# Changing a nanobody against a Zixibacteria AAA domain-containing protein

The target is an AAA domain-containing protein from a candidate division Zixibacteria bacterium, and the sequence used may be just one domain of it.

Target sequence: MQIIALINQKGGVGKTTCAINIGAGLNGLGKRVLLIDLDPQAHLTYSLGIPAHELNNTVYELLKGTVTLKEIIIERNGLSLVPSSLNLSGAE

Starting nanobody (VHH): QVQLVESGGGVVQAGGSLRLSCAASGSSDTILLMAWYRQAPGNVRRLVAAIEVGNGIPNYEDSVRGRFTISRDNAENTVSLQMNSLKPEDTAIYYCNVIWDDPDDDDFKWSWGQGTQVTVSS

Here is the predicted structure of the unmutated complex.
Amino acid sequence: MQIIALINQKGGVGKTTCAINIGAGLNGLGKRVLLIDLDPQAHLTYSLGIPAHELNNTVYELLKGTVTLKEIIIERNGLSLVPSSLNLSGAE
Amino acid sequence: QVQLVESGGGVVQAGGSLRLSCAASGSSDTILLMAWYRQAPGNVRRLVAAIEVGNGIPNYEDSVRGRFTISRDNAENTVSLQMNSLKPEDTAIYYCNVIWDDPDDDDFKWSWGQGTQVTVSS
């Protein structure tokens, strides 16, 4: 089984929709897909129905080294997601 | 277990160039993504550039687009970052990162290098 990682670094409606649709299409072909949301506005995370503002652990904590990937990955709609944090915009 | 060795950091004048290199070793596991992050003091690590291994697509932070180029040597599991037109704000510790699949655990794994300092003087 092939595994594919896709990064979402900036969200616009078109880019977020493409990432979700490409991920779902690849998942339907039997591939395991990891989506990584690095958008400080968390557009991909919200588009998958995950309320980023309510998460305790996100990619922000992962980048700080306080959690592991296993601890933060969320399974939604057949896809694995590393969810984003609104804290990324404040960590400047 | 994947071990990462970074090289190529140093001190350079503004407008200069450096090439960072990162070699991944110690694993036969599938690498999914290779990336460079950087960390200025008091901040979290931020993505600089990444390359999606399965499709070869590079991703860049806006402030480095057009100046930095990420590339991968498929045969050697090595990722490089060519940094041109360097600016003082590029000063940071640069970290190599890989995401890889451990087929025994059915888990995604996240590995970091030890970091290499890049200092750009004005």

The site spans target strands carrying Ile3 to Ile7 and Arg32 to Ile36, helical residues including Leu63, Leu69 and Lys70, and nearby loops. The nanobody, or binder, meets it with its framework and three variable loops, CDR1, CDR2 and CDR3. Numbering is sequential along each chain rather than by an antibody scheme, and every change is in the binder. All structures and binding outcomes here are computed, not measured.

Trial 1. Problem: In CDR1 of the starting design, Leu33 packs against target Ala5 and Ile7. What does Leu33Arg do? Solution: Predicted binding is weaker, and the variant has no reliable pose. A charged side chain is probably a poor partner for these nonpolar strand residues. The starting design stays.

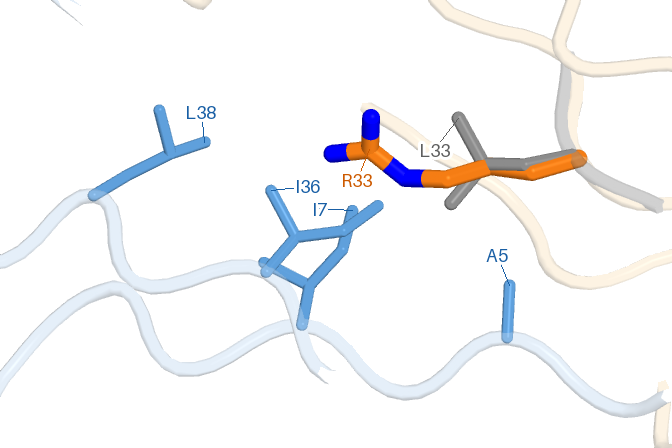
Leu33Arg overlaid on the earlier pose near target Ala5, Ile7, Ile36 and Leu38, with the old side chain gray, the new one orange and target residues blue. These views use one predicted model apiece and draw its polar contacts as dashes; the text goes by what most predictions agree on, which may be fewer bonds.

Trial 2. Problem: Asn59 in CDR2 grazes target Ile7 and Gln9, while Phe108 in CDR3 lies against target Ile3, Arg32, Leu34 and Ile73. How does Asn59Asp + Phe108Arg fare? Solution: The pair is expected to reduce affinity and is dropped. Its placement is uncertain. Arginine would bring positive charge into a largely hydrophobic patch beside target Arg32, though Asp59 may share the blame.

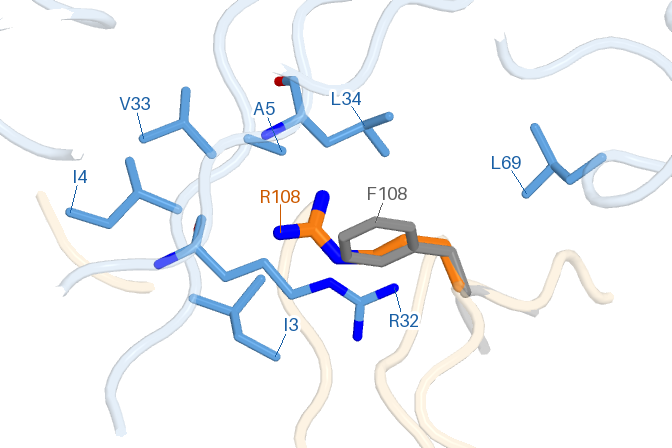
Phe108Arg overlaid on the earlier pose, with target Ile3, Arg32, Leu34 and Leu69.

Trial 3. Problem: In CDR3, Asp101 touches target Ile3, and Asp107 both packs against target Lys70 and forms a salt bridge with it. What follows from Asp101Trp + Asp107Glu? Solution: Predicted binding is much stronger, making this the best design so far. Trp101 covers target Ile3 and Arg32, and Glu107 keeps the salt bridge. Binder Leu32 also reaches target Ala5, while binder Asp106 loses its salt bridge to target Arg32. A broad aromatic ring plausibly suits an isoleucine and an arginine's long side chain, but the two changes are not tested separately.

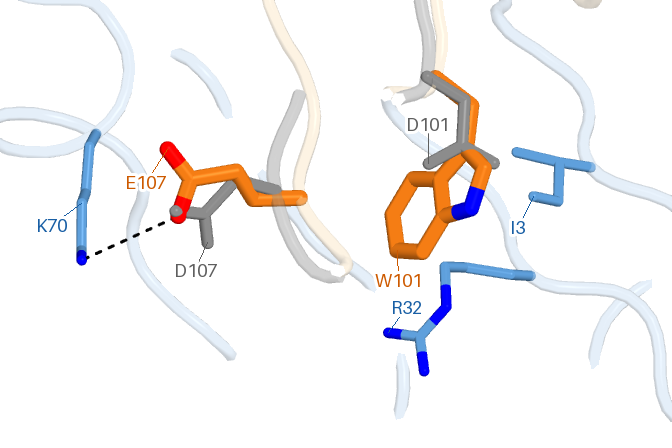
Asp101Trp + Asp107Glu with target Ile3, Arg32 and Lys70.

Trial 4. Problem: Trp101 now rests on target Ile3 and Arg32, and Lys109 in CDR3 only brushes target Leu69. What is the effect of Trp101Asp + Lys109Ser? Solution: Predicted binding is greatly reduced, with no dependable pose, so neither change is kept. Losing the ring's packing is a likely cause. The starting design does settle with Asp101, however, so Ser109 or the surrounding sequence may matter too.

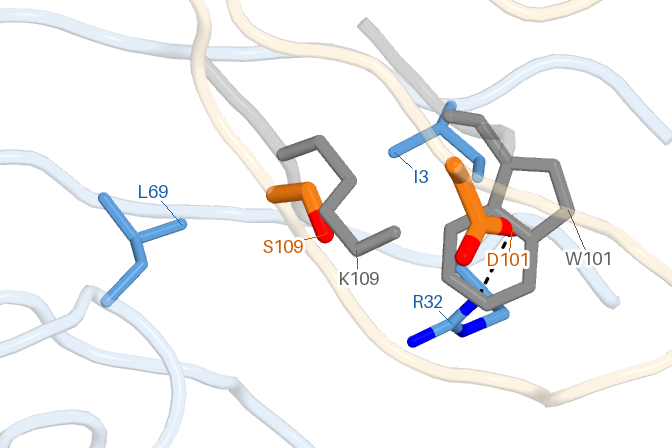
Trp101Asp + Lys109Ser with target Ile3, Arg32 and Leu69.

Trial 5. Problem: Two CDR2 residues make only light contact, Ala50 with target Ile7 and Asn55 with target Leu6. How does Ala50Ile + Asn55Gln compare with the best design so far? Solution: Predicted binding is far weaker, and the pair is discarded. The variant cannot be placed with confidence. Both side chains grow, so crowding is possible, since light contact need not mean spare room.

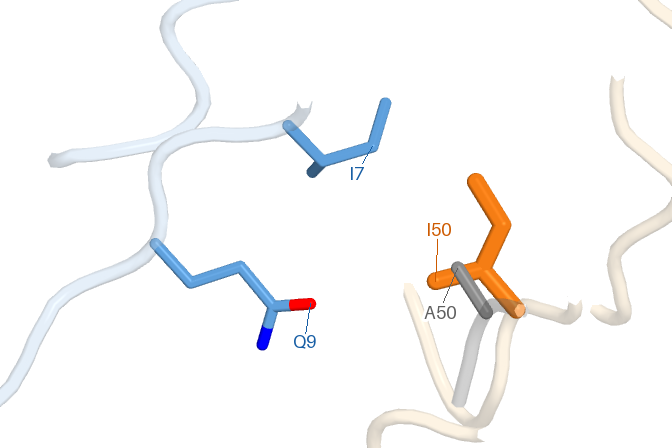
Ala50Ile with target Ile7 and Gln9.

Trial 6. Problem: Glu107 in CDR3 forms a salt bridge with target Lys70. What does Glu107Tyr do to this design? Solution: Predicted binding is essentially unchanged, and Glu107 stays. The tyrosine packs against target Lys70 and Ile73 and hydrogen-bonds to target Glu75. Elsewhere, binder Leu33 takes over the contact with target Ala5 from binder Leu32, and binder Arg46 gains a salt bridge to target Glu92. The new interactions seem roughly to offset those given up.

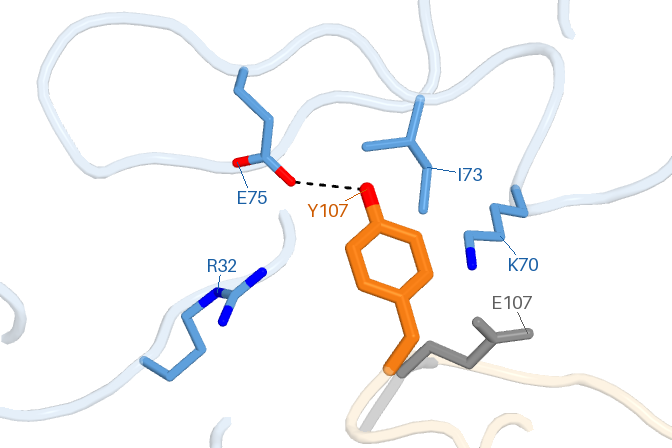
Glu107Tyr with target Arg32, Lys70, Ile73 and Glu75.

Trial 7. Problem: Trp101 and Phe108 both contact target Ile3 and Arg32, and Phe108 also reaches target Leu34 and Ile73. What happens with Trp101Asp + Phe108Tyr? Solution: The changes are expected to reduce affinity sharply and are rejected. No trustworthy pose emerges. One ring is removed and the other gains a hydroxyl that may be costly to bury, so either could be responsible.

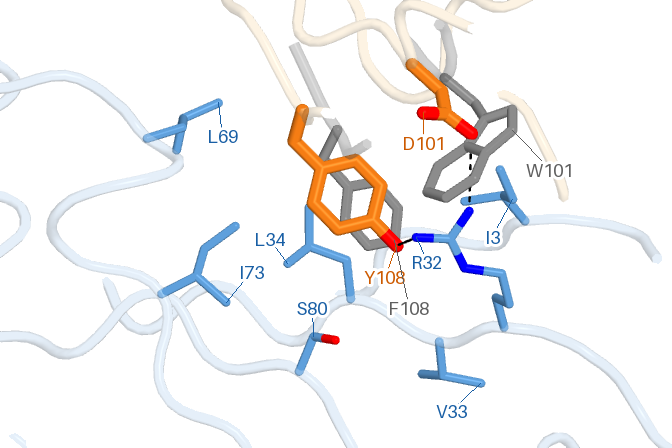
Phe108Tyr + Trp101Asp with target Ile3, Arg32, Leu34 and Ile73.

Trial 8. Problem: Leu32 in CDR1 sits against target Ile3 and Ala5, while Lys109 skims target Leu69. Where does Leu32Tyr + Lys109Met lead? Solution: Predicted binding is reduced, so the design stays as it was. Tyr32 holds target Ile3 but loses Ala5, and Met109 makes no more contact than the lysine did. Binder Trp101 picks up target Met1. The tyrosine may fit the strand less well than leucine, though its effect is not isolated.

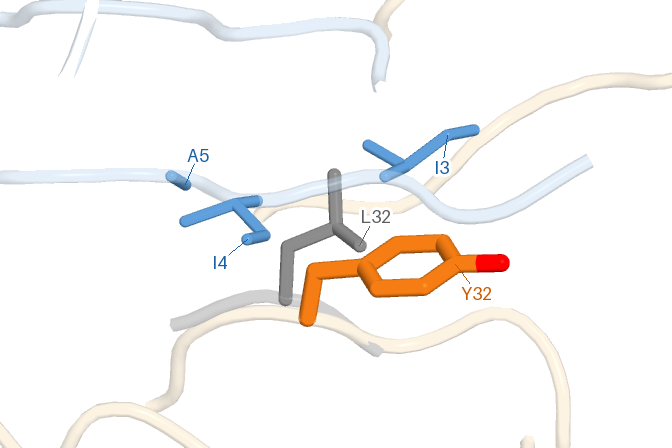
Leu32Tyr with target Ile3, Ile4 and Ala5.

Trial 9. Problem: Leu32 touches target Ile3 and Ala5, and Glu107 pairs with target Lys70. What is the outcome of Leu32Trp + Glu107Lys? Solution: Predicted binding is much weaker, the pose is unresolved, and both changes are dropped. Lys107 would replace attraction to target Lys70 with repulsion, and tryptophan may be too bulky at position 32.

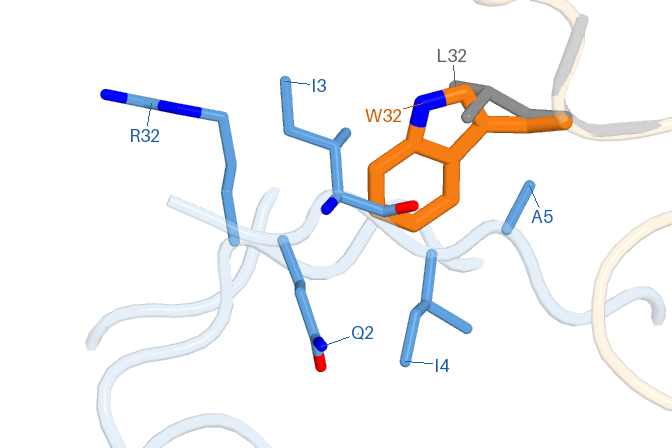
Leu32Trp overlaid on the earlier pose, with target Ile3, Ile4, Ala5 and Arg32.

Trial 10. Problem: Glu52 in CDR2 packs along target Leu6 and Ile7 and hydrogen-bonds to the backbone of that isoleucine. What does Glu52Val do? Solution: This single change is expected to reduce affinity greatly and is not kept. The variant lacks a convincing pose. Valine is shorter and its side chain cannot hydrogen-bond, so it probably removes an anchor to the strand, however nonpolar the neighboring side chains are.

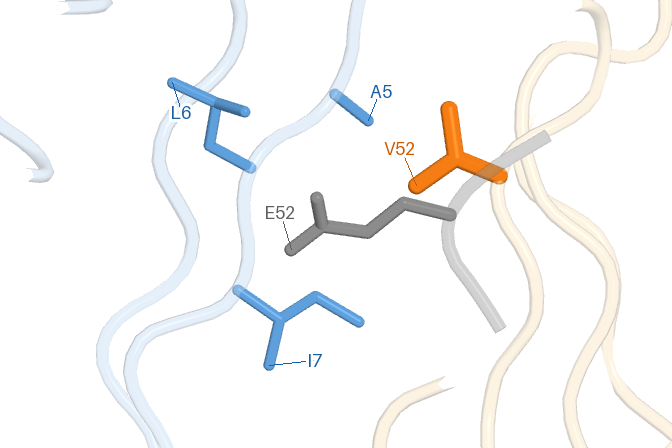
Glu52Val with target Ala5, Leu6 and Ile7.

Trial 11. Problem: Leu33 currently packs against target Ile7, and Trp110 in CDR3 against target Leu62 and Leu69. How does Leu33Ile + Trp110Asp fare? Solution: Predicted binding is improved, and this becomes the best design so far. Ile33 spans target Ala5, Ile7 and Ile36, while Asp110 touches target Leu69 and hydrogen-bonds to its backbone. Binder Arg45 gains hydrogen bonds to the backbone of target Leu63, binder Ile99 moves from target Ile36 to Leu69, and binder Leu47 loses target Leu38. Better strand packing and new backbone bonds could both contribute, so neither change gets sole credit.

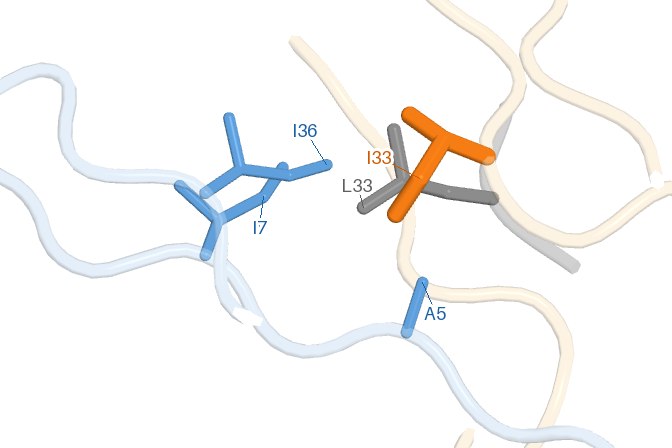
Leu33Ile with target Ala5, Ile7 and Ile36.

Trial 12. Problem: Ala50 in CDR2 still makes only a glancing contact with target Ile7. What comes of Ala50Val? Solution: Predicted binding is far weaker, with no credible pose, and alanine stays. Together with Ile50 in trial 5, this suggests that a branched side chain crowds either the interface or the nanobody's own structure.

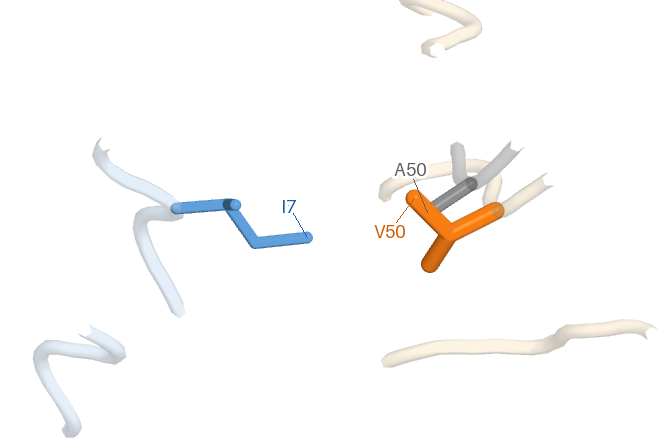
Ala50Val with target Ile7.

Trial 13. Problem: Leu32 now contacts target Ile3, and Ile99 in CDR3 contacts target Leu69. What is the result of Leu32Ile + Ile99Ala? Solution: The pair is expected to reduce affinity substantially and is set aside. Its position on the target is unclear. Alanine would remove much of the hydrophobic bulk at position 99, while the shifted branch at position 32 may also cost something.

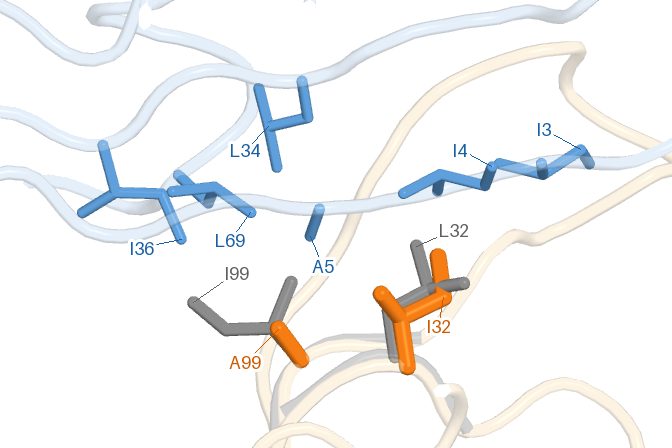
Leu32Ile + Ile99Ala overlaid on the earlier pose, with target Ile3, Ala5, Ile36 and Leu69.

Trial 14. Problem: Ile33 covers target Ala5, Ile7 and Ile36, and Glu52 packs against target Leu6 and Ile7 while bonding to the latter's backbone. What does Ile33Leu + Glu52Gln do? Solution: Predicted binding is weaker, so both are rejected. Leu33 retains only target Ile7, and Gln52 loses the hydrogen bond and merely grazes target Ala5 and Leu6. Binder Leu47 regains target Leu38, and binder Asn59 trades packing on target Ile7 for a hydrogen bond to Gln9. These gains apparently cannot repay the looser hold on the strand.

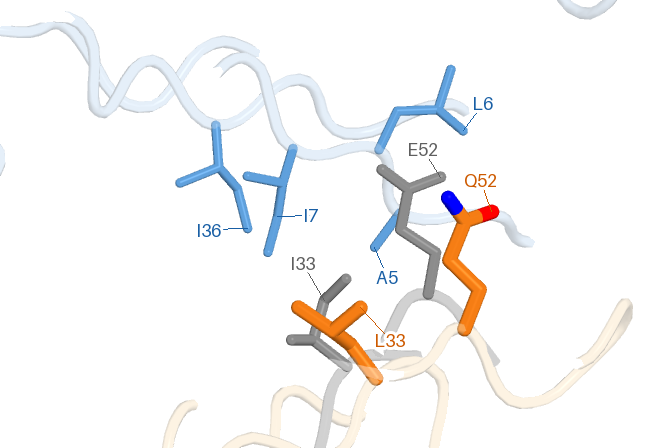
Ile33Leu + Glu52Gln with target Ala5, Leu6, Ile7 and Ile36.

Trial 15. Problem: Trp101 lies over target Ile3 and Arg32, and Phe108 contacts both of these along with target Leu34, Ile73 and Ser80. How does Trp101Phe + Phe108Leu compare? Solution: Predicted binding is greatly reduced, no firm pose is found, and the original rings stay. Both replacements are hydrophobic but smaller, which suggests that size and shape matter at one or both positions.

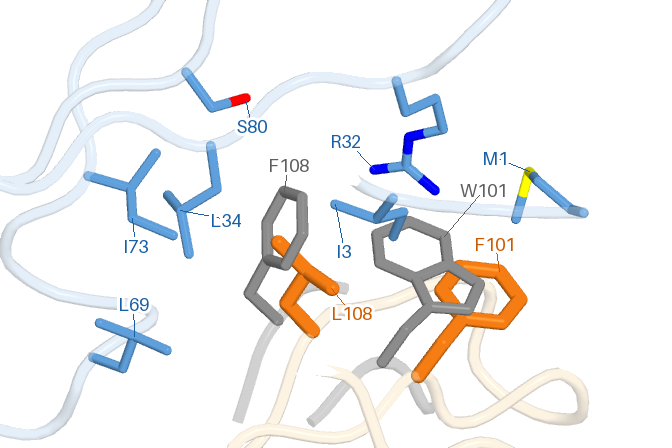
Phe108Leu + Trp101Phe with target Ile3, Arg32, Leu34, Ile73 and Ser80.

Trial 16. Problem: Asp106 in CDR3 now has only a slight contact with target Arg32. What is the effect of Asp106Thr? Solution: The change is expected to reduce affinity and is dropped. Thr106 has no stable target contact. Binder Ile99 regains target Ile36, but binder Arg45 loses its backbone-to-backbone bond with target Leu63. The local contacts explain little, though aspartate may help through longer-range attraction or loop shape.

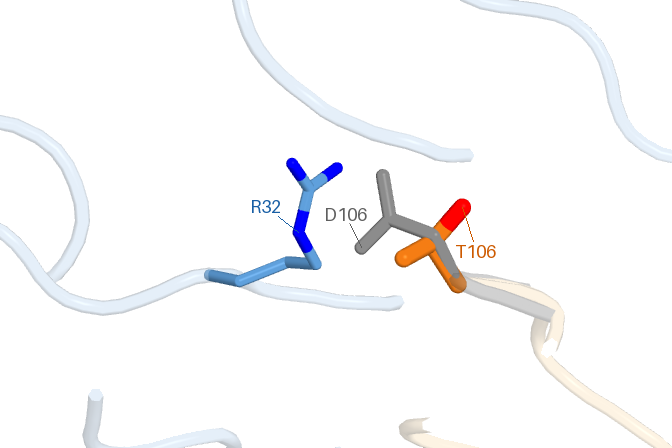
Asp106Thr with target Arg32.

Trial 17. Problem: Glu52 contacts target Leu6 and Ile7, with its backbone-directed hydrogen bond, and Phe108 occupies the patch around target Ile3, Leu34 and Ile73. What follows from Glu52Tyr + Phe108Met? Solution: Predicted binding is much weaker and the pose is in doubt, so neither is carried forward. Tyrosine is unlikely to reproduce the glutamate's bonding geometry, and flexible methionine lacks a flat ring. Their separate costs are unknown.

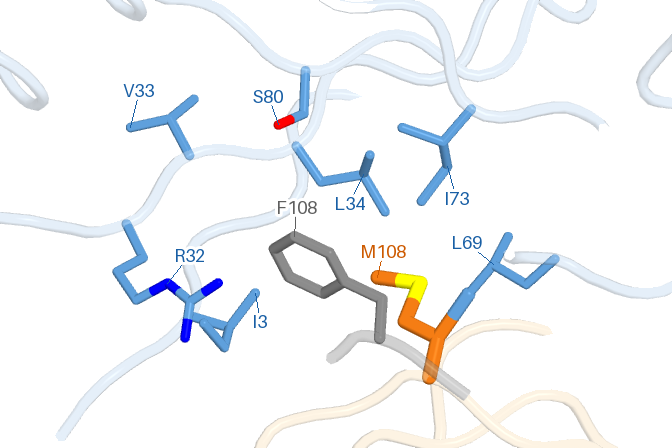
Phe108Met with target Ile3, Arg32, Leu34 and Ile73.

Trial 18. Problem: Glu107 still forms its salt bridge with target Lys70, in a design that now carries Ile33 and Asp110. What does Glu107Tyr do here? Solution: It is expected to enhance affinity, giving a new best design so far. Tyr107 packs against target Lys70, Ile73 and Glu75 and hydrogen-bonds to Glu75. The contacts resemble those in trial 6, where the change was neutral, so they do not fully explain the difference. The changes from trial 11 may seat the loop more favorably for the ring.

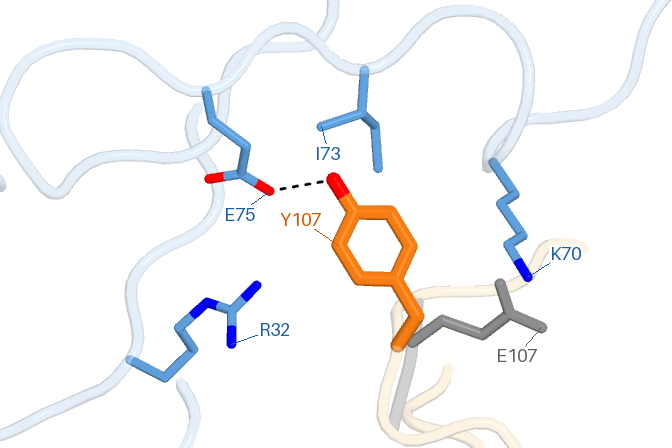
Glu107Tyr with target Arg32, Lys70, Ile73 and Glu75.

Trial 19. Problem: Leu32 packs against target Ile3, while Asp104 in CDR3 has no lasting contact with the target. How does Leu32Ile + Asp104Glu fare? Solution: Predicted binding is reduced, and the pair is not kept. Ile32 reaches target Ala5 as well as Ile3, and Glu104 still makes no persistent contact. The contacts do not account for the loss, and an added contact need not mean a better design.

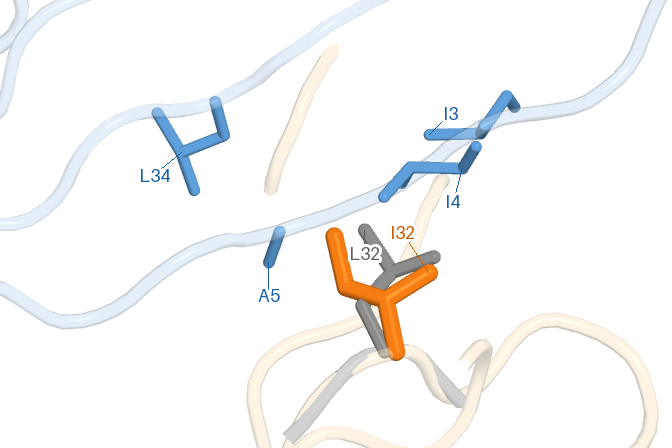
Leu32Ile with target Ile3, Ile4, Ala5 and Leu34.

The best design overall comes from trial 18 and differs from the start by Leu33Ile + Asp101Trp + Asp107Tyr + Trp110Asp. Its predicted binding is much stronger than the starting design's, and its interface is modelled with confidence.

Final nanobody: QVQLVESGGGVVQAGGSLRLSCAASGSSDTILIMAWYRQAPGNVRRLVAAIEVGNGIPNYEDSVRGRFTISRDNAENTVSLQMNSLKPEDTAIYYCNVIWWDPDDDYFKDSWGQGTQVTVSS

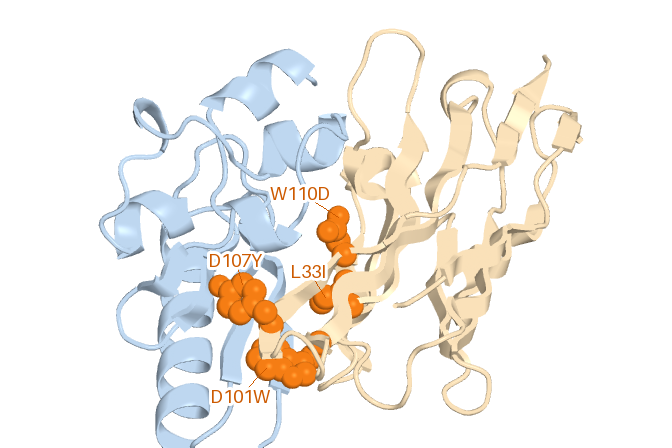
The whole final complex, with the target pale blue, the binder pale orange and side chains that differ from the start as orange spheres.

The predictions favor close hydrophobic packing on the target's strands. Binder Leu32 meets target Ile3, and binder Ile33 covers target Ala5, Ile7 and Ile36. Two aromatic binder residues, Trp101 and Phe108, share target Ile3 and Arg32, with Phe108 extending to target Leu34 and Ile73. On the helical side, binder Ile99 packs against target Leu69, while framework Tyr37, Val44, Arg45 and Trp112 gather around target Leu63.

They also favor well-placed polar groups. Binder Glu52 bonds to the backbone of target Ile7, and binder Asp110 to that of target Leu69. In the final setting, binder position 107 suits a tyrosine that reaches target Glu75, while binder Asp105 supplies a salt bridge to target Lys70.

In the binder, the predictions argue against arginine at 33, branched side chains at 50, and the loss of Glu52 or Asp106. Variants that replace Leu32, Trp101 or Phe108, shrink Ile99, or put lysine at 107 also have weaker predicted binding, but those changes always come in pairs, so the case against each is less certain.